# Interface variants of a nanobody against a hexapeptide-repeat transferase

A loop lysine, ringed by binder aspartates in the starting model, was the most distinctive residue of the site on the target, a transferase hexapeptide repeat protein from Bacillota. The site also took in a helix and further charged loops.

Target sequence: MPGVLGVIGIVGTGGHAKVVVDIFNRRGRGGFVFFDSNPPSIDRSYFHGPVHYDSPENLSSFIHLVEGWHVAIGDPAQRKNKLEQIMGMGAKLLSAIHDGSIIADDAIIGDGTAIMAGAVINPCTNIGRGCIINTAAGVDHDCQISDYVNIGPGCRLAGGVHIGKLTNLGLGAVVIPGIRIGRNCIIGAGAAVIFDIPDNSVAVGVPARIIKTKSNP

Starting nanobody (VHH): QVQLVESGGGMVQPGGSLRLSCAASGFSISDYYMHWVRRAPGKGPEWVSTIDDDGGDTSYADSVEGRFTISRDNAKNTLYLQMNSLKPEDTALYYCAKYPRNSGGTSELYWGQGTQVTVSS

Predicted starting complex, target first:
């Protein structure tokens, strides 16, 4: 038989997951089953539905029983890992798109991405798989946002910006037109990025300056 | 048209090594995330490893990290899995799979026929 109609599998039950659940509730999708690395710590006052450990066995047993899946984990590397696990089991991925976001008709949004209230995505922009476009973030025209990227609340990306995989832009960071930010970077909160940033960099400040290099994950 | 053919499986003693190959045709692996997935007897599919579309990132299940290495040869359109320090619990049918980079809200995983790996004590 088909999976449980209207039931969504959610991996992760932290603060980000609360926002994801709110998005699905607003879309009229009220049934959930949750998976977490520490189920006893779940906030039962907010999360309603069955809760299981996120073991491969538990995930596999539910893969085709639910209508679809969303990995609601804030950390890009952990989110990528869980997405890869359930994709390898054949999961159908759902994006979580808030009805208060404004997305151009031709923008492409990858599977498993979350787009929060007040976010604006302009024409000819491509958003990858498993991204978080957070509250009130602005992504202008012709941007290329790779997989598993976090665009923090209130970020402003100008036209033609490229962001590499696993990069995290902190709250309120701004990026001028045509900039390329590499993969696996951390851009500090409020940073003003006016030069290209190579892979594996941590950059902070106004203007943003590279303060260290990350090890490849 | 799209085809994935796994090879290199076989019987090996615990602690041994095998190298699996996956020959792709009908598409270029350089455009896709490529995966290894395995199915042990009586179990559902288990993700093993992923290499991203540009080759810069690899990831592994906890059960194989440190022992297995995924790689690709774009000139030969071939995916590999080097398996070292094999354990009896690695016994499974191993599949390579492709996953679209951006599917527009629909995920489709395409799998090969698999190659059997048996680690006998």
């Amino acid at each position: 038989m088909p999976g449980v109609l209207g039931v969504i599998g959610i991996v992760g039950t932290g603060g980000h997951a609360k926002v994801v659940v709110d998005i699905f509730n607003r879309r009229g999708r009220g049934g959930f089953v949750f998976f977490d690395s520490n189920p006893p710590s779940i906030d039962r006052s907010y999360f309603h539905g069955p809760v299981h450990y996120d073991s491969p066995e538990n995930l596999s047993s539910f893969i085709h029983l639910v209508e679809g899946w969303h990995v609601a984990i804030g950390d890009p590397a952990q989110r990528k890992n869980k997405l890869e696990q359930i994709m390898g089991m054949g999961a159908k991925l759902l994006s979580a798109i808030h009805d208060g976001s404004i997305i151009a008709d031709d923008a492409i949004i990858g599977d498993g991405t979350a787009i929060m209230a007040g976010a604006v995505i302009n024409p000819c922009t491509n958003i990858g798989r498993g991204c978080i476009i957070n509250t009130a973030a602005g992504v202008d025209h012709d941007c290329q946002i790779s997989d598993y990227v976090n665009i923090g609340p209130g970020c402003r990306l100008a036209g033609g910006v490229h962001i590499g995989k696993l990069t995290n832009l902190g709250l309120g960071a701004v990026v001028i037109p045509g900039i390329r930010i590499g993969r696996n970077c951390i851009i500090g909160a409020g940073a003003a990025v006016i030069f290209d940033i190579p892979d594996n960099s941590v950059a902070v400040g106004v203007p943003a300056r590279i303060i260290k290099t990350k090890s490849n994950p | 048209q799209v085809q994935l053919v796994e090879s290199g499986g076989g019987m090996v003693q615990p602690g041994g090594s095998l190298r699996l190959s996956c020959a792709a045709s009908g598409f270029s692996i350089s455009d896709y995330y490529m995966h290894w997935v395995r199915r042990a007897p009586g179990k559902g599919p288990e993700w093993v490893s992923t290499i991203d579309d540009d080759g810069g990132d690899t990831s592994y299940a906890d059960s194989v990290e440190g022992r297995f290495t995924i790689s690709r040869d774009n000139a030969k359109n071939t995916l590999y899995l080097q398996m070292n320090s094999l354990k009896p619990e690695d016994t499974a049918l191993y599949y390579c799979a492709k996953y679209p980079r951006n599917s527009g809200g629909t995920s489709e995983l395409y799998w090969g026929q698999g190659t059997q790996v048996t680690v006998s004590s």

The structures and binding outcomes were all predicted, and no affinity measurement supports them. Numbering is sequential along each chain, not by an antibody scheme. Each candidate carried changes to the binder and was compared with the baseline, the best design up to that point.

## CDR2 and the basic patch

The first candidate carried D54S, at a CDR2 aspartate that formed salt bridges with target K165 and R183. The result was a large predicted loss. No reliable binding pose emerged, probably because neutral serine could not replace a carboxylate between these positive side chains.

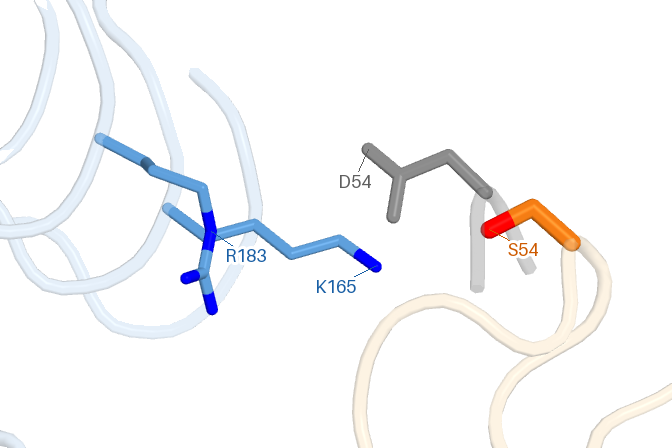
D54S beside target K165 and R183, with the old side chain in gray, the new one in orange and target residues in blue. Dashes in these pictures mark polar contacts in a single prediction; the text counts only contacts that most of the models share.

D52S and G56E altered another aspartate paired with target K165 and R183, along with a glycine that grazed the same arginine. Together they were predicted to be strongly deleterious. The complex could not be modelled with confidence, which suggested that an acid at position 56 was no substitute for one at 52, although losing the flexible glycine may also have mattered.

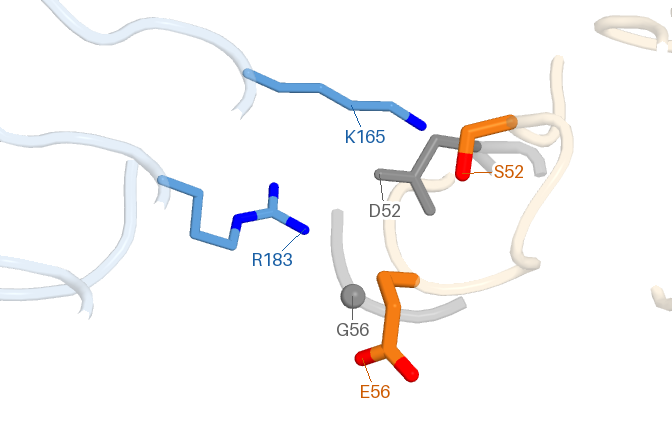
D52S and G56E with target K165 and R183.

D54W replaced the salt-bridging aspartate again, now with S107V at a CDR3 serine in marginal contact with target A91, L93 and D111. A large loss was predicted, and the pose was uncertain. Since small and bulky replacements of D54 fared alike, the missing charge was the simplest explanation, though S107V may have contributed.

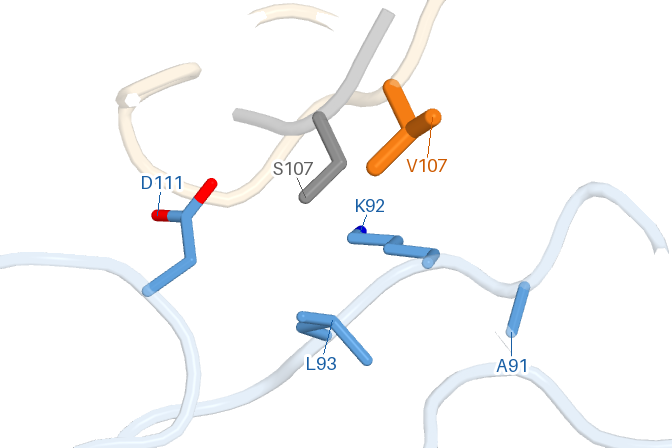
S107V near target A91, K92, L93 and D111.

## CDR3 and the flanks of CDR2

S107V was next paired with G105K, at a CDR3 glycine with no consistent target contact. This candidate gave a predicted loss and lacked a dependable pose. The sparse original contacts did not explain the result.

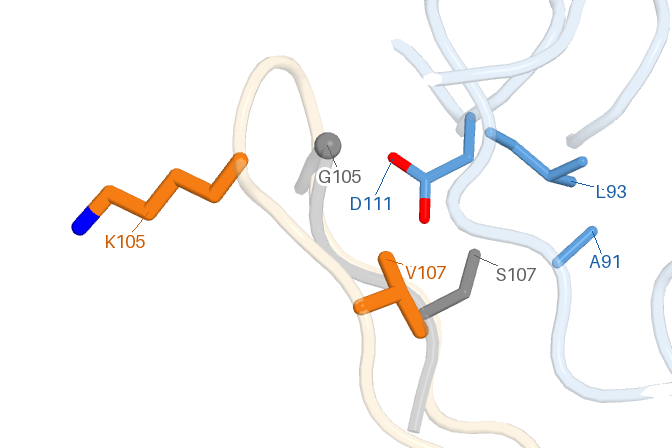
S107V and G105K with target A91, L93 and D111.

R101Q removed the charge from a CDR3 arginine that only brushed target R129 and D147. The predicted loss was large, with no convincing placement of the binder. The arginine may have offered longer-range attraction to target D147 or supported the shape of its own loop.

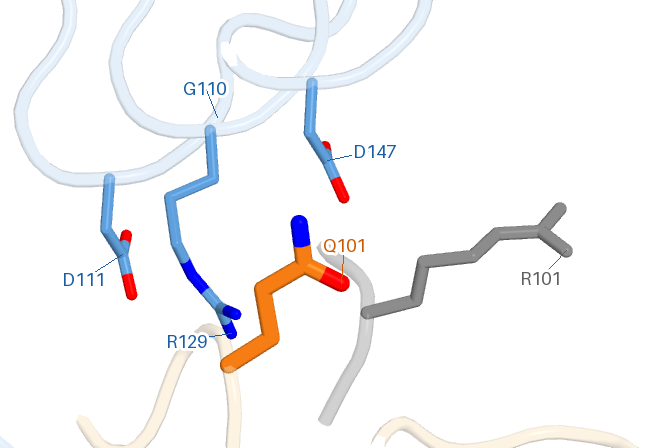
R101Q, overlaid on the baseline pose, with target G110, D111, R129 and D147.

In CDR2, D57V changed an aspartate lying loosely against target K80, L166, R183 and P217, while S59Y replaced a serine hydrogen-bonded to target E84. The pair was predicted to be highly deleterious and yielded no trustworthy pose. Either the loss of an acid near basic residues or crowding by tyrosine could have been responsible.

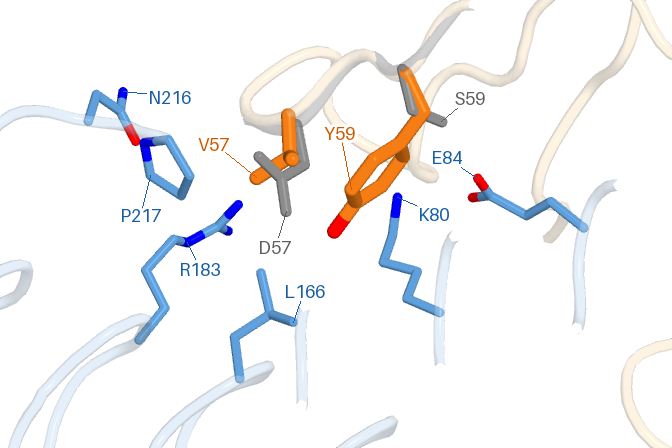
S59Y and D57V, overlaid on the baseline pose, near target K80, E84, L166, R183 and P217.

P100Y replaced the CDR3 proline whose backbone hydrogen-bonded to target R129. A large predicted loss followed, and the binding mode was unresolved. The proline ring plausibly held the backbone in position for that bond.

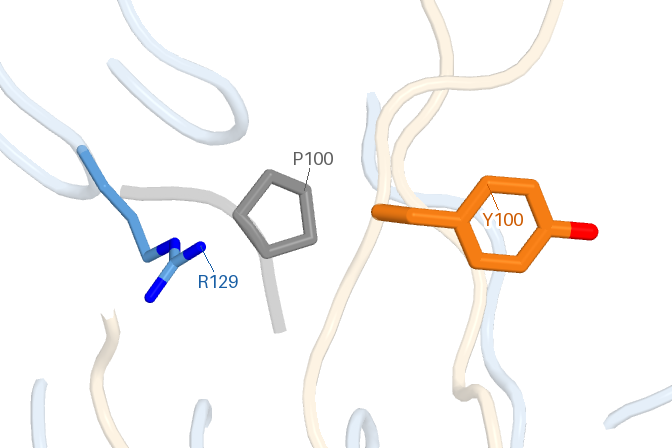
P100Y, overlaid on the baseline pose, beside target R129.

T50Y, at a CDR2 threonine resting against target E84, was combined with G105K at the non-contacting CDR3 glycine. This too produced a large predicted loss without a reliable pose. Tyrosine may have been too large for the space beside the helix, but its effect was not isolated.

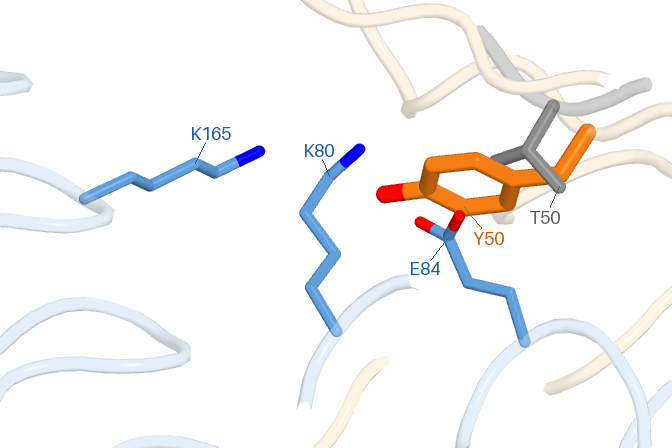
T50Y with target K80, E84 and K165.

## CDR1 and CDR3 around target D147 and the helix

With the starting design still the baseline, Y33V and N102K were introduced together. Y33 in CDR1 had hydrogen-bonded to target D147 and lain against target D147, Y148 and K165. N102 in CDR3 had only skimmed target G110, I127, G128, R129 and D147. The outcome was a large predicted gain, and the candidate became the baseline.

The pose shifted. V33 now met target M87, while K102 lay along target G128, R129 and D147 and formed a salt bridge with the aspartate. Binder H35 settled against target M87 and G88, and the backbone of framework P45 hydrogen-bonded to target S60. Binder D52 gave up its salt bridge to target R183, as did D53 to target K165. Valine probably suited the nonpolar methionine while lysine complemented the acid, but neither change could be credited alone.

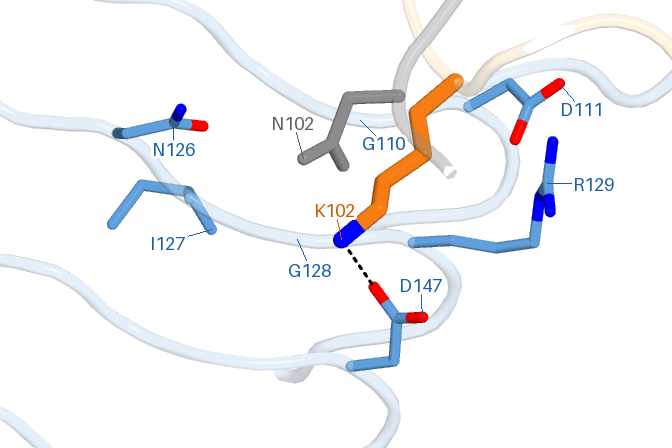
N102K among target G110, D111, G128, R129 and D147.

T50H and Y99D changed the threonine against target E84 and a CDR3 tyrosine that contacted target M87 and R129 and hydrogen-bonded to the backbone of target A91. They were predicted to be strongly deleterious, leaving no credible pose. Aspartate likely lacked the reach and nonpolar surface of tyrosine, and histidine may have crowded position 50.

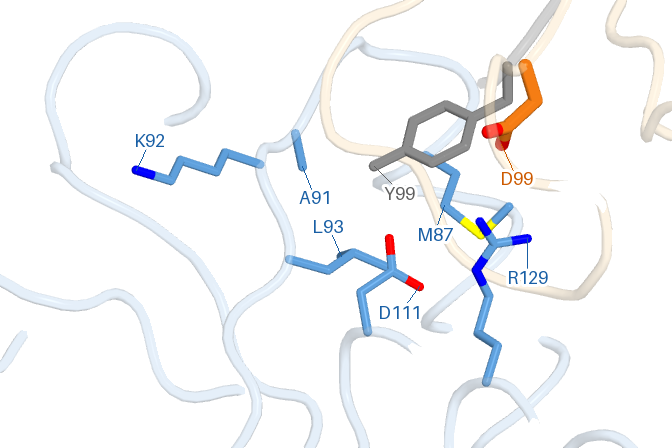
Y99D, overlaid on the baseline pose, with target M87, A91, L93 and R129.

L109T shortened a CDR3 leucine that sat against target G90. The change was predicted to be neutral and was not kept. Threonine made only glancing contact with that glycine, while binder Y99 gained packing with target L93. The leucine contact was apparently either minor or compensated.

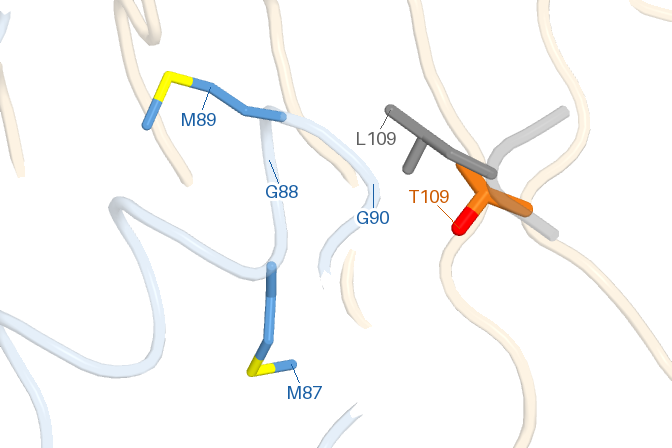
L109T beside target M87, G88, M89 and G90.

G56D, at a CDR2 glycine now without steady contact, accompanied K102G, which removed the lysine lying along target G128 and R129 and paired with target D147. A loss was predicted. D56 found no lasting partner, and G102 made a main-chain hydrogen bond with the backbone of target D111. Binder R101 took over the salt bridge to target D147 but came close to the like-charged target R129, and binder Y99 traded packing on that arginine for target L93. This arrangement seemed an incomplete replacement for the lysine, though G56D was not tested alone.

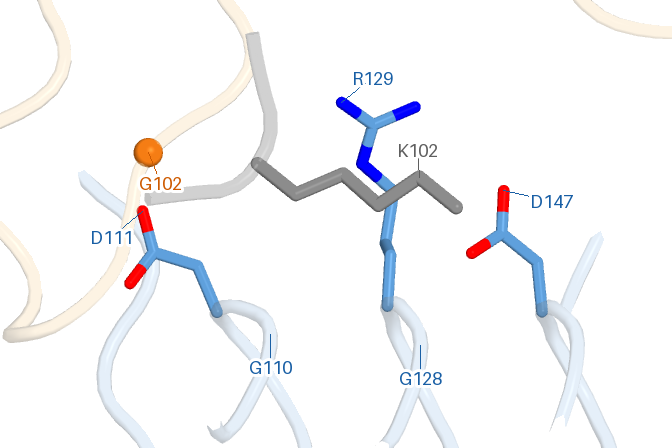
K102G with target G110, D111, G128, R129 and D147.

The same K102G change was then combined with P100D, at the proline whose backbone bonded to target R129. Here the predicted loss was large. D100 lost that bond and scarcely reached the arginine. G102 and R101 behaved as in the previous candidate, and binder S107 gained a hydrogen bond to target D111. Taken with P100Y, the deeper loss suggested that proline was needed to shape CDR3.

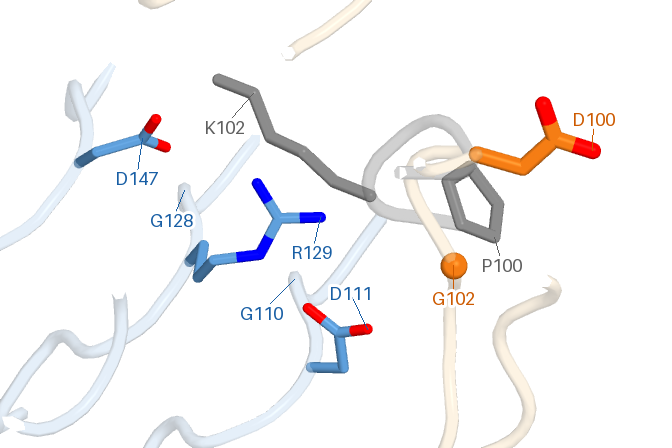
K102G and P100D near target D111, G128, R129 and D147.

I29V trimmed a CDR1 isoleucine that had no persistent contact with the target. It was predicted to be beneficial and joined the baseline. Valine made no steady contact either, so the interface did not explain the gain; an effect on packing within the nanobody was possible.

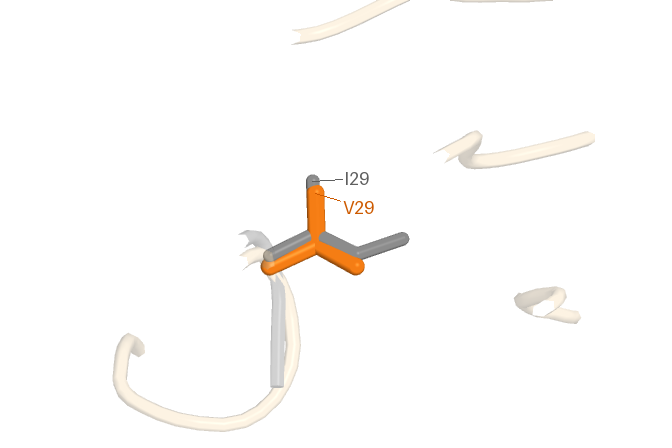
I29V, with no target residue close enough to be drawn.

S59N and L109Y changed the CDR2 serine hydrogen-bonded to target E84 and the CDR3 leucine against target G90. The pair gave a predicted gain, and both were carried forward. N59 kept a bond to target E84 and also packed against and hydrogen-bonded to target N81. Y109 covered target G88, M89 and G90 and bonded to the G88 backbone, while framework V37 lost contact with that residue. Both longer side chains plausibly reached more of the helix, whose glycine-rich end would leave backbone accessible to a flat ring. Their contributions were not separated.

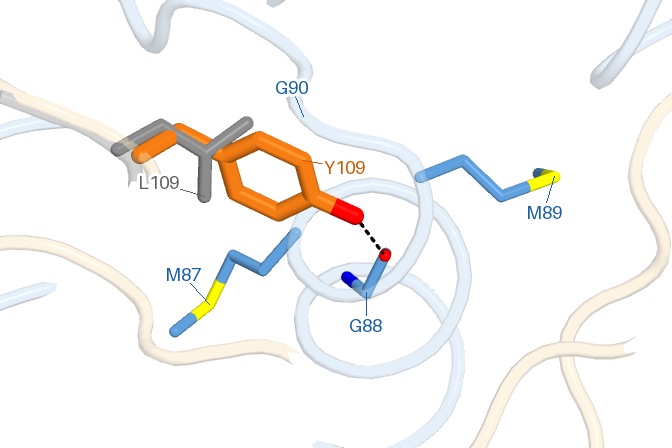
L109Y beside target M87, G88, M89 and G90.

## The acidic cluster of CDR2

D53Y replaced an aspartate close to the like-charged target D147, and G55F replaced a glycine at the edge of target R183. The candidate was predicted to be deleterious. Y53 hydrogen-bonded to target D147, F55 leaned on target R183, and binder V37 regained target G88. However, binder D54 lost its backbone hydrogen bonds to target K165 and R183 and its packing against the lysine. The aromatic residues may have distorted the turn, costing more than their new contacts supplied.

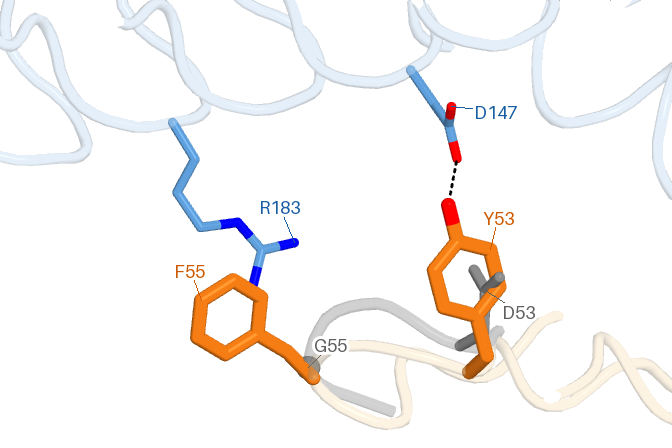
D53Y and G55F with target D147 and R183.

D52F and D57E changed aspartates that both formed salt bridges with target K165 in this baseline; D52 also paired with target K80 and sat near the acidic target E84. A large predicted loss resulted, with no well-defined pose. As with D52S, removal of the charge at position 52 was the likely cause, although neither replacement was tested alone.

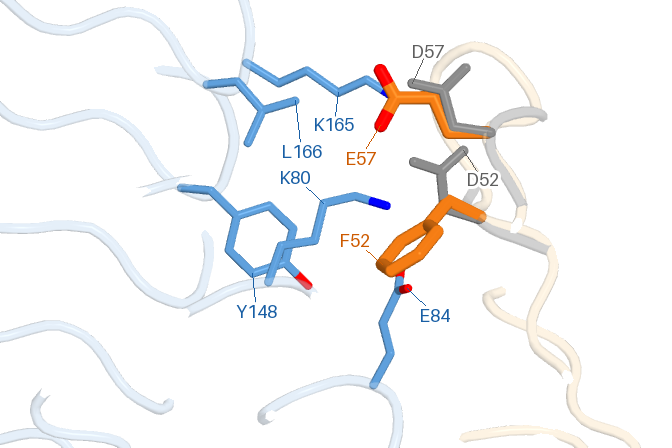
D52F and D57E, overlaid on the baseline pose, with target K80, E84, Y148, K165 and L166.

## The whole interface

The best design carried I29V, Y33V, S59N, N102K and L109Y. It showed a large predicted gain over the start, and its interface was modelled with confidence.

Final nanobody: QVQLVESGGGMVQPGGSLRLSCAASGFSVSDYVMHWVRRAPGKGPEWVSTIDDDGGDTNYADSVEGRFTISRDNAKNTLYLQMNSLKPEDTALYYCAKYPRKSGGTSEYYWGQGTQVTVSS

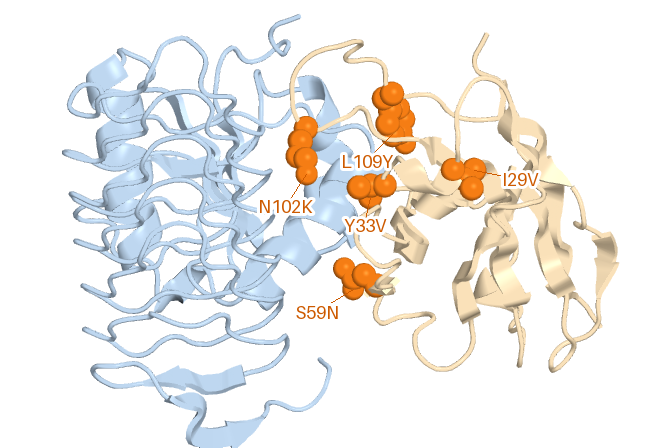
The final complex, with the target in pale blue, the binder in pale orange and side chains that differ from the start as orange spheres.

The predictions favored an acidic CDR2, with D52, D54 and D57 facing the basic patch of target K80, K165 and R183. In CDR3 they favored P100 and R101, whose backbones bonded to target R129, and a lysine at 102 to pair with target D147. Along the helix, the preferred design placed a small nonpolar residue at 33 and tyrosine at 99 against target M87, compact polar residues at 50 and 59 by target E84, and tyrosine at 109 over target G88 to G90. Valine was preferred at 29, away from the contacts.

The predictions disfavored removing the charge at binder position 54 or 101 and replacing P100. On the less direct evidence of paired changes, they also disfavored losing D52, Y99 or K102 and putting bulky rings into CDR2, even where those rings added contacts.